Interviewer: This site poses a mixed chemical problem. Aromatic residues F115, W118, Y148 and Y149 want nonpolar cover, yet they sit among the positive charges of R34, R35, R90, K117, R122 and R147, with the acidic D114 close by. A binder has to satisfy both kinds of neighbor. The target is a DUF4189 domain-containing protein from Janibacter melonis, and the binder is a 91-residue minibinder. The poses and the rankings we discuss all come from computer models; none of them is a measurement.
Target sequence: MKTMIRGAAVALAAVGLTAATALPSTSAPSDESRRVYYGAIAMNTRTLDVGYINDYGSSTLAKQYALNRCKKNTQYSSNDGYCKNIVAVRNGCAAVAVKYDSKNRPVRYGYGTDFAKWPAVREAQRQAQGSSSAGTVKTRIYLCTTRYY
Starting binder sequence: MDLFELFGLSDEDLVRRLASMSIAELEAQARRMFAYFRSQYQRYIAEAKSAEERADQEEELRQVEEFFERHMSSGSAADLQDLLRRFYNAR

The two are predicted to dock like this:
Amino acid sequence: MKTMIRGAAVALAAVGLTAATALPSTSAPSDESRRVYYGAIAMNTRTLDVGYINDYGSSTLAKQYALNRCKKNTQYSSNDGYCKNIVAVRNGCAAVAVKYDSKNRPVRYGYGTDFAKWPAVREAQRQAQGSSSAGTVKTRIYLCTTRYY
Amino acid sequence: MDLFELFGLSDEDLVRRLASMSIAELEAQARRMFAYFRSQYQRYIAEAKSAEERADQEEELRQVEEFFERHMSSGSAADLQDLLRRFYNAR
Repeated sequence: MKTMIRGAAVALAAVGLTAATALPSTSAPSDESRRVYYGAIAMNTRTLDVGYINDYGSSTLAKQYALNRCKKNTQYSSNDGYCKNIVAVRNGCAAVAVKYDSKNRPVRYGYGTDFAKWPAVREAQRQAQGSSSAGTVKTRIYLCTTRYY
Repeated sequence: MDLFELFGLSDEDLVRRLASMSIAELEAQARRMFAYFRSQYQRYIAEAKSAEERADQEEELRQVEEFFERHMSSGSAADLQDLLRRFYNAR
């Protein structure tokens, strides 16, 4: 008997996976004692509002849930169209970072994944910084699924 | 068996492969995988750029060690398969 209600509609997710994982997407776990968990982060590229989920049974549903949460969290509906799936992860950690210019305006973002928190955060920051040392990079959000432990 | 051989499998293929392994094979593979993750966390700790980052990585290593010890102490094939399934799906 299923006791959990999953997110509903499949939505198109922007392909934003940066992790060099070759692992295929899997649906919800097939037995009670063994779990493969997916997390996803979506972000409004204009307002920086985020939506996310830590532990979901499929990458597709995790991305859809994150996107829908981003739209719900975006304060003005006219901005909903700027929500984009940024990164997804399987049994690991994901992070998103944003670079700001001298006028505190967001000008670039980056994302990272790893099985550990800080390598994911560092990769996101590296991507957000880009080739220029100008500007200020801040981590916007990170999450970890239930991991290999 | 090579440490990285199982990383290329889908979860479905991984489950089938683990089901075909003896308890001795499962235990040996689990010890190789633990050594790999421990070495990765030791590197992250050595590379930490702040006391906060180092402490976070040390805590994560401690959790990994506790998780491994719990499953290895059980010694059952099912627990070893669960341990390996979780590790090889980490990405």
How does the starting binder meet the site?

Designer: Mostly through helices 2 and 3. Binder residues F37, Y41 and Y44 cover F115, A116 and P119 on the target. Along helix 3, E53, D56 and E60 form salt bridges with R122, K117 and R147, while V64 and F67 rest against Y148. Near the binder's C-terminus, N89 and R91 make backbone hydrogen bonds with R90.

Interviewer: Start with K49Y. K49 is in a loop, at the edge of contact with the target's R122. What does an aromatic ring do there?

Designer: It ranks lower than the starting design, so K49 stays. The old contact is marginal, and the model gives no trustworthy placement for the variant. The contacts therefore don't explain the result, even though the mutation removes a positive charge from the neighborhood of R122.

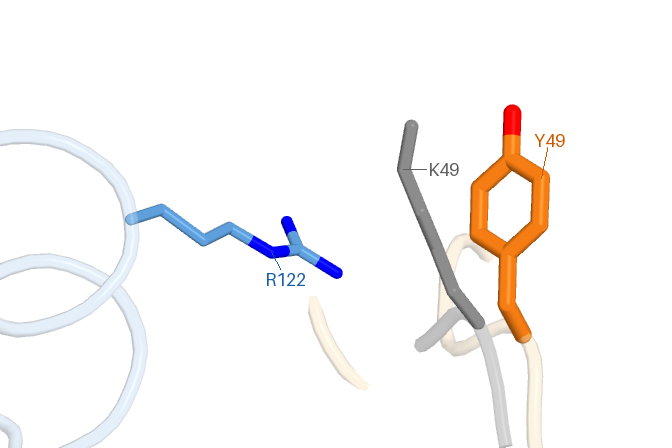
Close-up of K49Y, with the old side chain in gray, the new one in orange and the target's R122 in blue. These views use one predicted model apiece and draw its polar contacts as dashes; the description keeps to bonds found in a majority of the models.

Interviewer: Now Q40K, on helix 2. Q40 has no steady contact with the target. What does a positive charge change?

Designer: It outperforms the starting design in silico by a wide margin, and K40 joins the working design. The lysine only grazes D114 in this model, but opposite charges attract, which is a plausible reason for the gain. The whole pose also shifts: Y41 now reaches F115 as well as A116, and the R70 side chain hydrogen-bonds to the backbone of Y149.

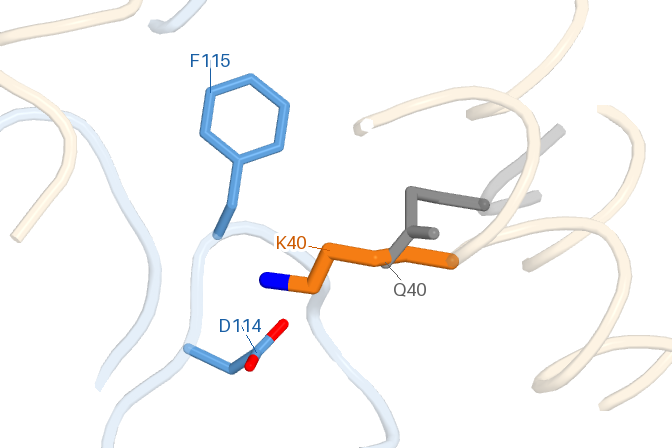
Close-up of Q40K, with the old side chain in gray, the new one in orange and the target's D114 and F115 in blue.

Interviewer: The next variant is V64H+D82P. V64 on helix 3 lies against Y148, and D82 on helix 4 has a salt bridge with R35. What happens?

Designer: It ranks far lower, and neither mutation is kept. The model no longer places the binder with confidence, so there are no new contacts to read. Proline tends to disrupt helices and cannot replace the charge of D82, which may contribute, but this pair can't tell us how much each mutation costs.

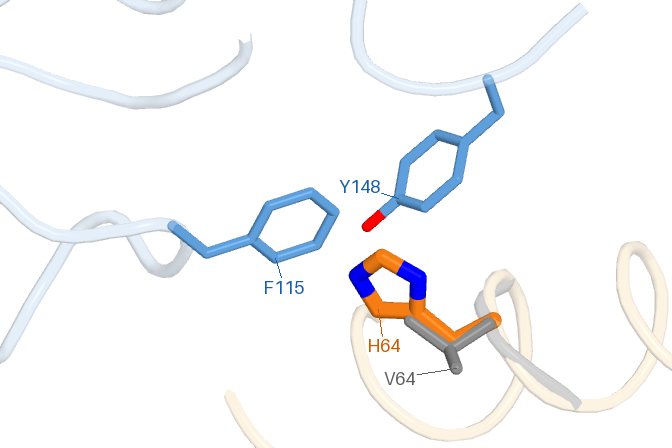
Close-up of V64H, with the old side chain in gray, the new one in orange and the target's F115 and Y148 in blue.

Interviewer: Then E53L+V64A. E53 sits on W118 and pairs with R122, and V64 is the same valine as before. Does a greasier residue 53 with a smaller residue 64 work?

Designer: This variant is expected to hurt badly, and the working design stands. Again there is no reliable pose. Leucine cannot form the salt bridge that E53 makes with R122, and alanine offers less nonpolar surface than valine. Either loss could matter; the two are not separated here.

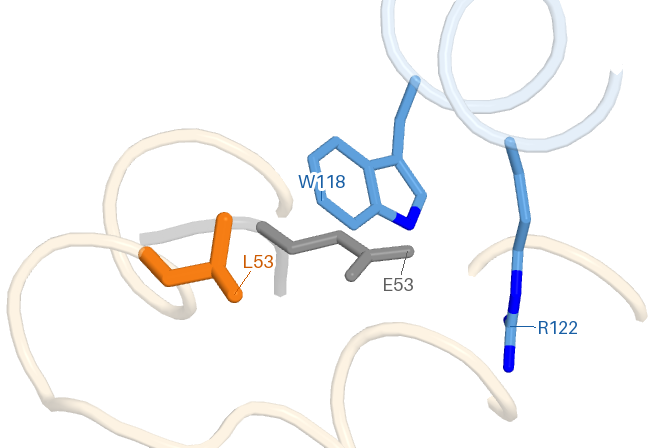
Close-up of E53L, with the old side chain in gray, the new one in orange and the target's W118 and R122 in blue.

Interviewer: What about R70A+D82Q? The R70 side chain hydrogen-bonds to the backbone of Y149, and D82 pairs with R35.

Designer: It underperforms in silico by a large margin and is dropped. The model finds no dependable arrangement for it. Alanine can't make the side-chain hydrogen bond of R70, and glutamine has no charge to offer R35, so lost polar contacts are a reasonable suspicion. The blame can't be divided between them.

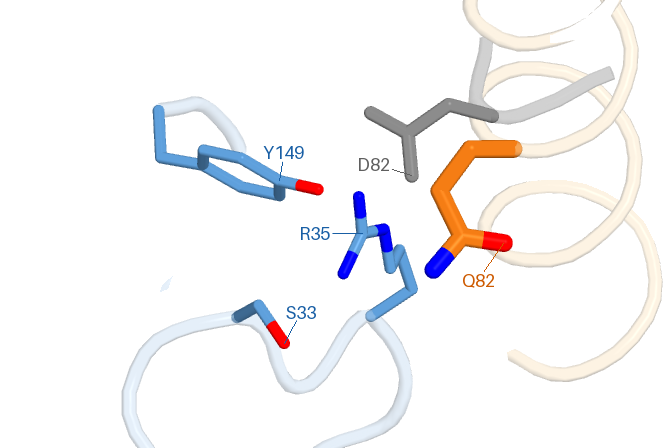
Close-up of D82Q, with the old side chain in gray, the new one in orange and the target's S33, R35 and Y149 in blue.

Interviewer: Y41M+F87L swaps two aromatics for flexible aliphatics. Y41 touches F115 and A116, while F87 on helix 4 touches F115. How does that rank?

Designer: It ranks higher, and both mutations enter the working design. M41 moves to P119, and L87 keeps its place against F115. The pose shifts, with gains and losses: D11 forms a salt bridge with R90, while Y44 loses its hydrogen bond to D114 and E53 its salt bridge with R122. Slimmer nonpolar side chains may let the surfaces settle better, but the pair shares the credit.

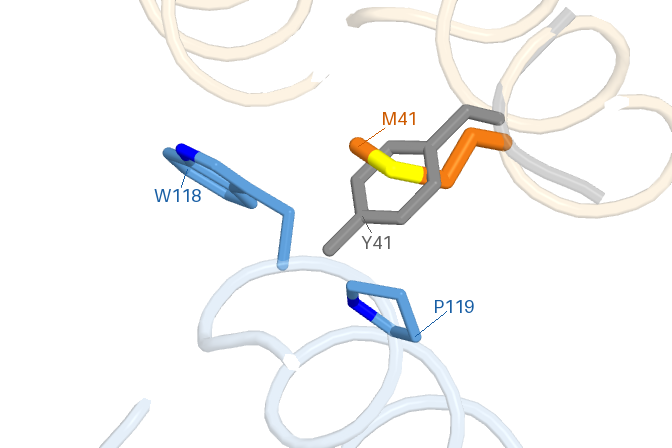
Close-up of Y41M, with the old side chain in gray, the new one in orange and the target's W118 and P119 in blue.

Interviewer: Next, E60D+A90S. The E60 side chain hydrogen-bonds to the backbone of K117 and W118 and pairs with R147. A90, in the C-terminal loop, bonds through its backbone to T113 and D114. What do these small changes do?

Designer: The variant outperforms the working design in silico, and D60 and S90 are carried forward. D60 keeps the hydrogen bonds to the K117 and W118 backbone but gives up the salt bridge with R147. S90 now makes its backbone hydrogen bond with R90. The shorter acid may simply fit better, though this pair alone can't show which mutation helps.

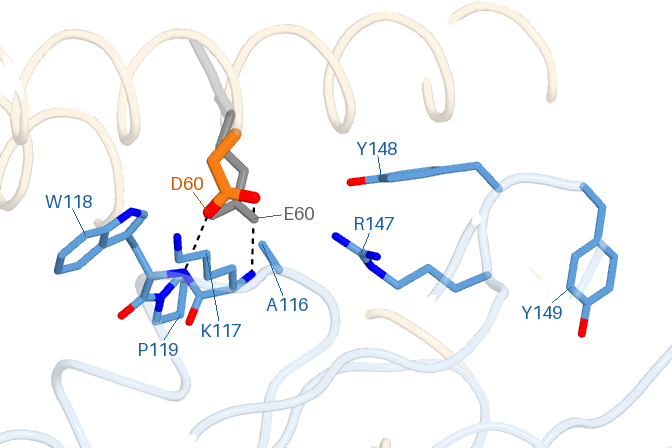
Close-up of E60D, with the old side chain in gray, the new one in orange and the target's A116, K117, W118, P119, R147, Y148 and Y149 in blue.

Interviewer: Consider G8A+R85I. G8 has no steady target contact. R85 lies along R90 despite their matching charges. Does removing that clash of charges pay?

Designer: No, the variant ranks lower, and G8 and R85 remain. I85 makes no steady contact with the target, and D11 no longer rests on R90, although S90 gains F115. The likely cost is the lost cover over R90, but G8A is also in the mix.

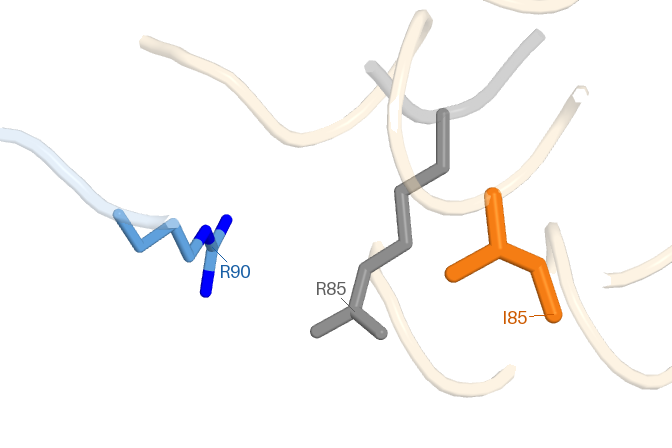
Close-up of R85I, with the old side chain in gray, the new one in orange and the target's R90 in blue.

Interviewer: E53W+D79E brings a large aromatic to W118 and lengthens the acid that pairs with R34. Your reading?

Designer: It is expected to hurt a great deal, so E53 and D79 stay. W53 does sit against W118, as E53 did, so the aromatic contact alone is no rescue. E79 loses the salt bridge with R34, which may be part of the cost. The bulk of the tryptophan could be another part, and the variant doesn't distinguish them.

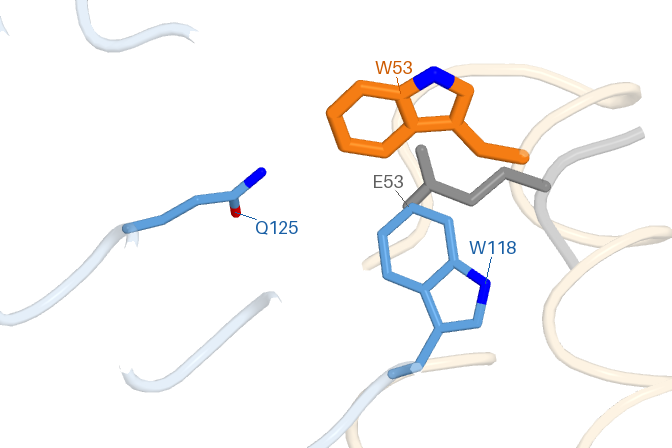
Close-up of E53W, with the old side chain in gray, the new one in orange and the target's W118 and Q125 in blue.

Interviewer: D11E+Q57M is next. D11 on helix 1 pairs with R90, and Q57 lies on W118.

Designer: It ranks level with the working design, so neither mutation is adopted. E11 loses R90 even though it keeps the charge, while M57 still covers W118. The pose shifts, F34 and L83 reach F115, and E47 loses its salt bridge with R122. Gains and losses may roughly cancel.

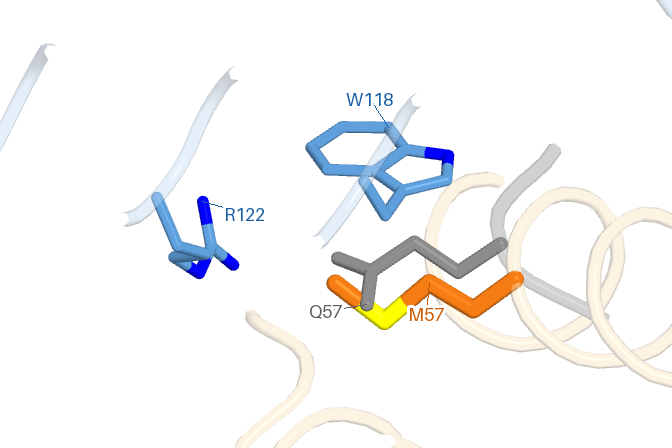
Close-up of Q57M, with the old side chain in gray, the new one in orange and the target's W118 and R122 in blue.

Interviewer: And M41W+L87I? M41 now rests on A116 and P119, and L87 on F115.

Designer: This one ranks far lower, and M41 and L87 are retained. The model offers no confident placement, so the contacts can't explain the drop. Tryptophan is much bulkier than methionine, which makes crowding a fair guess, but the isoleucine might contribute too.

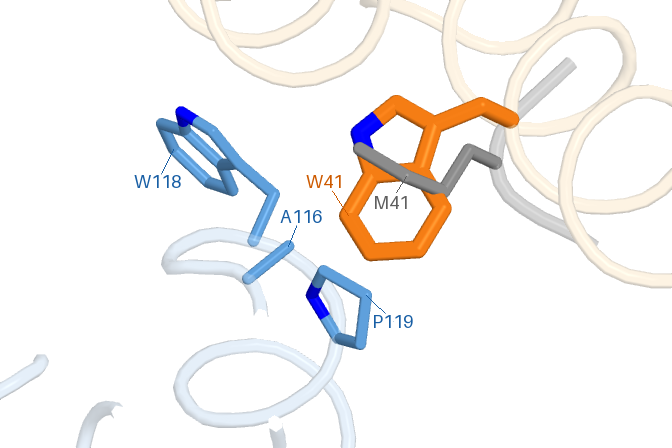
Close-up of M41W, with the old side chain in gray, the new one in orange and the target's A116, W118 and P119 in blue.

Interviewer: V15D puts a negative charge on helix 1, where V15 has no steady target contact. Does it matter?

Designer: Hardly: the variant ranks about even with the working design, which keeps V15. D15 touches nothing on the target either. D11 loses some of its contact with R90, but that has no clear effect on the ranking. A position this far from the interface would be expected to have little direct influence.

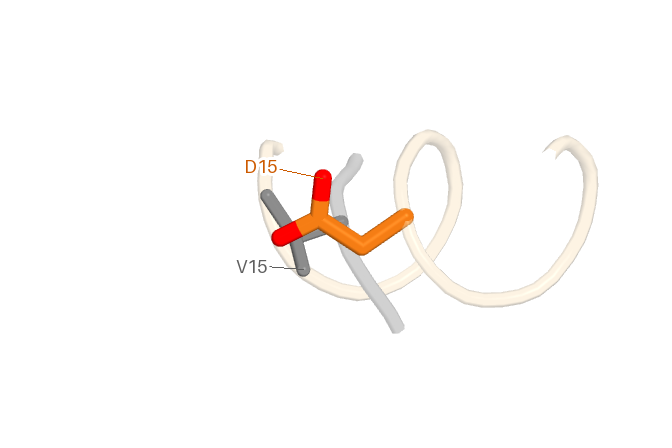
Close-up of V15D, with the old side chain in gray and the new one in orange; no target residue is close enough to be drawn.

Interviewer: V64H returns, this time alone. In the current pose V64 rests on F115.

Designer: By itself it underperforms in silico by a wide margin, and V64 stays. No trustworthy pose emerges. Histidine is larger and more polar than valine, so it probably suits this nonpolar contact poorly. The result also shows that V64H can be harmful without D82P.

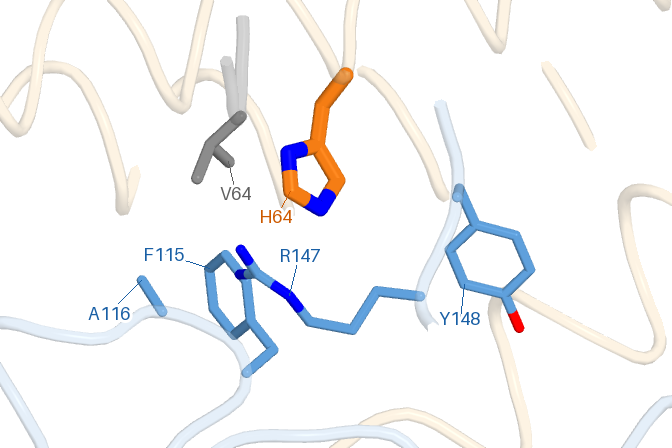
Close-up of V64H, with the old side chain in gray, the new one in orange and the target's F115, A116, R147 and Y148 in blue.

Interviewer: R85I can be isolated too. What does it do without G8A?

Designer: It still ranks lower, so R85 is kept. I85 again misses the target, D11 again loses its contact with R90, and S90 gives up its backbone hydrogen bond with R90. The long arginine seems to be worth more as cover for R90 than its like charge costs.

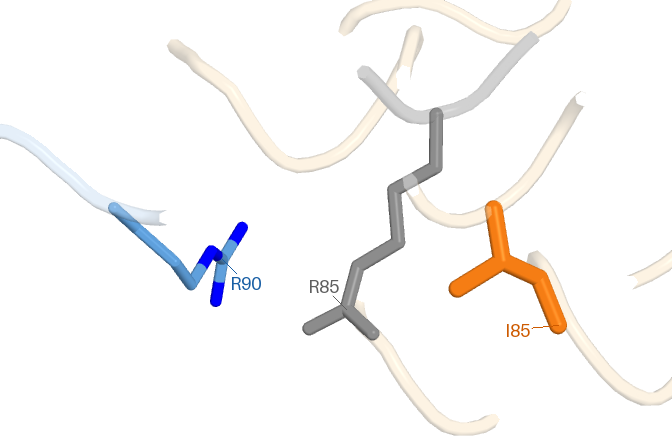
Close-up of R85I as a single mutation, with the old side chain in gray, the new one in orange and the target's R90 in blue.

Interviewer: F67A+H71N trims helix 3. F67 covers F115 and Y148, while H71 only brushes Y149.

Designer: The variant is expected to hurt severely, and neither mutation is kept. The pose can't be trusted, but alanine is far too small to replace the phenylalanine's nonpolar surface. That makes F67A the natural suspect, not a proven one, since H71N comes with it.

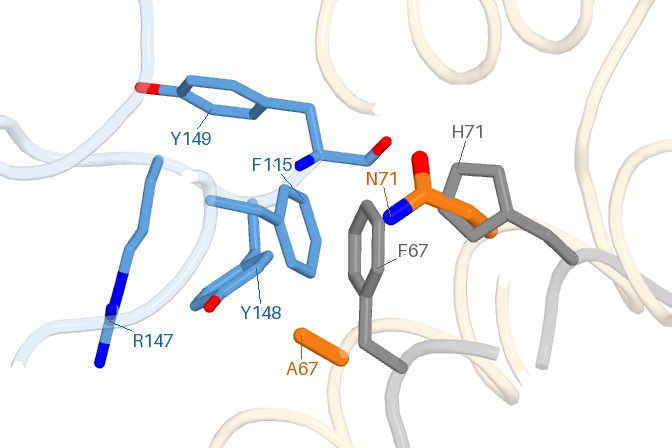
Close-up of F67A+H71N, with the old side chains in gray, the new ones in orange and the target's F115, R147, Y148 and Y149 in blue.

Interviewer: D60F+V64L adds nonpolar bulk at two helix 3 positions. Does the site welcome it?

Designer: It ranks far lower, and D60 and V64 remain. F60 touches F115, A116, R147 and Y149, and L64 touches F115 and Y149, so there is plenty of contact. But phenylalanine can't make D60's side-chain hydrogen bonds to the backbone of K117 and W118, and that loss may outweigh the new cover. D11 also loses its salt bridge with R90. The two mutations remain entangled.

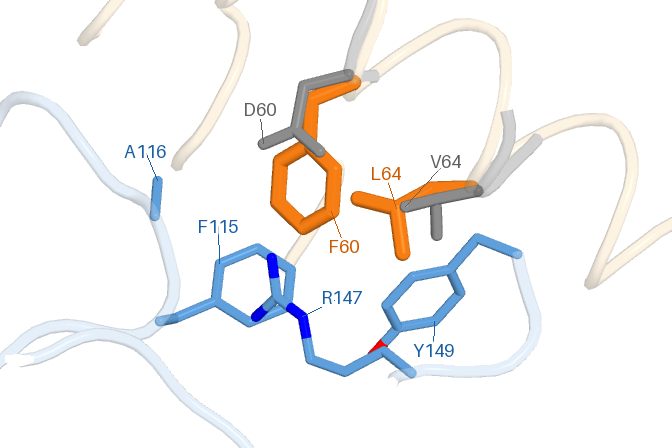
Close-up of D60F+V64L, with the old side chains in gray, the new ones in orange and the target's F115, A116, R147 and Y149 in blue.

Interviewer: D56N changes little but charge. D56 has a salt bridge with K117 and a hydrogen bond to W118. How does asparagine do?

Designer: It underperforms in silico by a large margin, so D56 stays. N56 still lies against W118, but the salt bridge and the hydrogen bond are gone. Since the two side chains are nearly the same size, the missing negative charge is the likeliest reason.

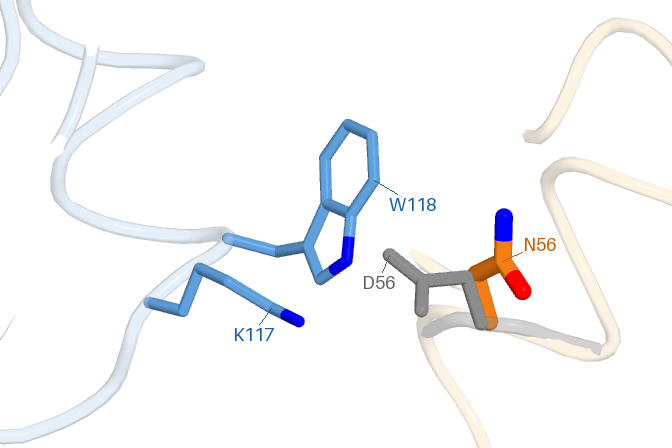
Close-up of D56N, with the old side chain in gray, the new one in orange and the target's K117 and W118 in blue.

Interviewer: D60E restores the longer acid at position 60 while keeping S90. What does the model say?

Designer: It ranks far lower, and D60 is retained. E60 keeps the hydrogen bonds to the K117 and W118 backbone and even regains the salt bridge with R147, so its own contacts don't account for the drop. Elsewhere, E47 loses its salt bridge with R122. The extra length may fit poorly. With S90 in place, at least, the shorter acid is clearly preferred.

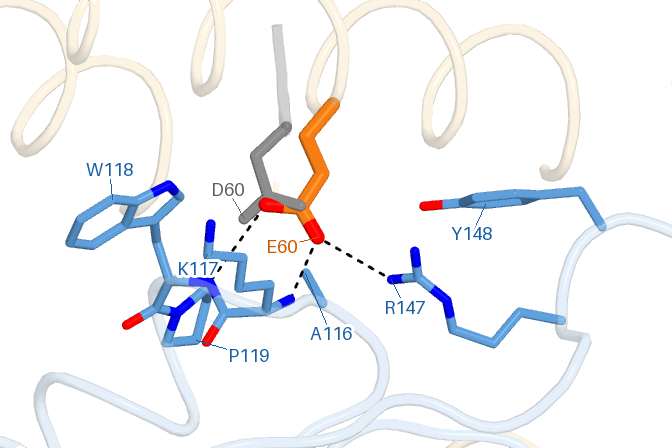
Close-up of D60E, with the old side chain in gray, the new one in orange and the target's A116, K117, W118, P119, R147 and Y148 in blue.

Interviewer: Where does the working design end up?

Designer: It carries Q40K, Y41M, F87L, E60D and A90S, and is predicted to be far better than the starting binder. In its modeled pose, K40 forms a full salt bridge with D114.
Final binder sequence: MDLFELFGLSDEDLVRRLASMSIAELEAQARRMFAYFRSKMQRYIAEAKSAEERADQEEDLRQVEEFFERHMSSGSAADLQDLLRRLYNSR

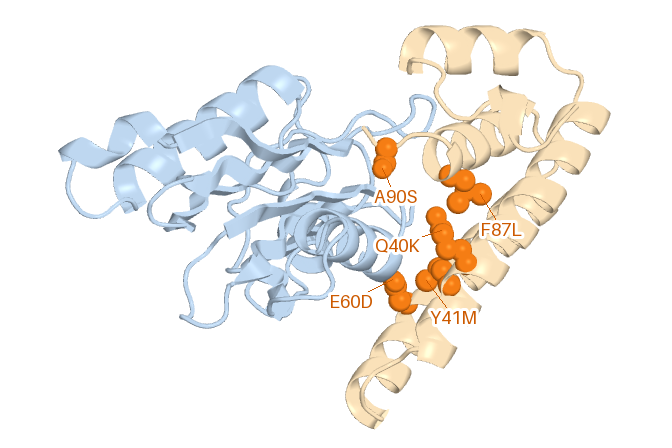
The whole final complex, with the target in pale blue, the binder in pale orange and the side chains that differ from the start shown as orange spheres.

Interviewer: So what does this target want from a binder?

Designer: The predictions favor charges matched to their partners. Position 40 wants a positive charge near D114. Position 56 wants a negative one for K117, and position 60 wants a short acid that can hydrogen-bond to the backbone of K117 and W118. Acids at 79 and 82, near R34 and R35, look worth keeping, though they were changed only alongside other residues.

Around F115 and Y148, the predictions favor V64 and F67. Histidine at 64 fails by itself; alanine and leucine there, and alanine at 67, fail only in combinations. Methionine at 41 and leucine at 87 do well as a pair, while tryptophan with isoleucine does not. R85 should stay long enough to cover R90.

What to avoid is trading a well-placed polar contact for sheer bulk: F60 and W53 both touch the target, yet their variants rank far lower. Whether any of these designs binds in reality remains unknown.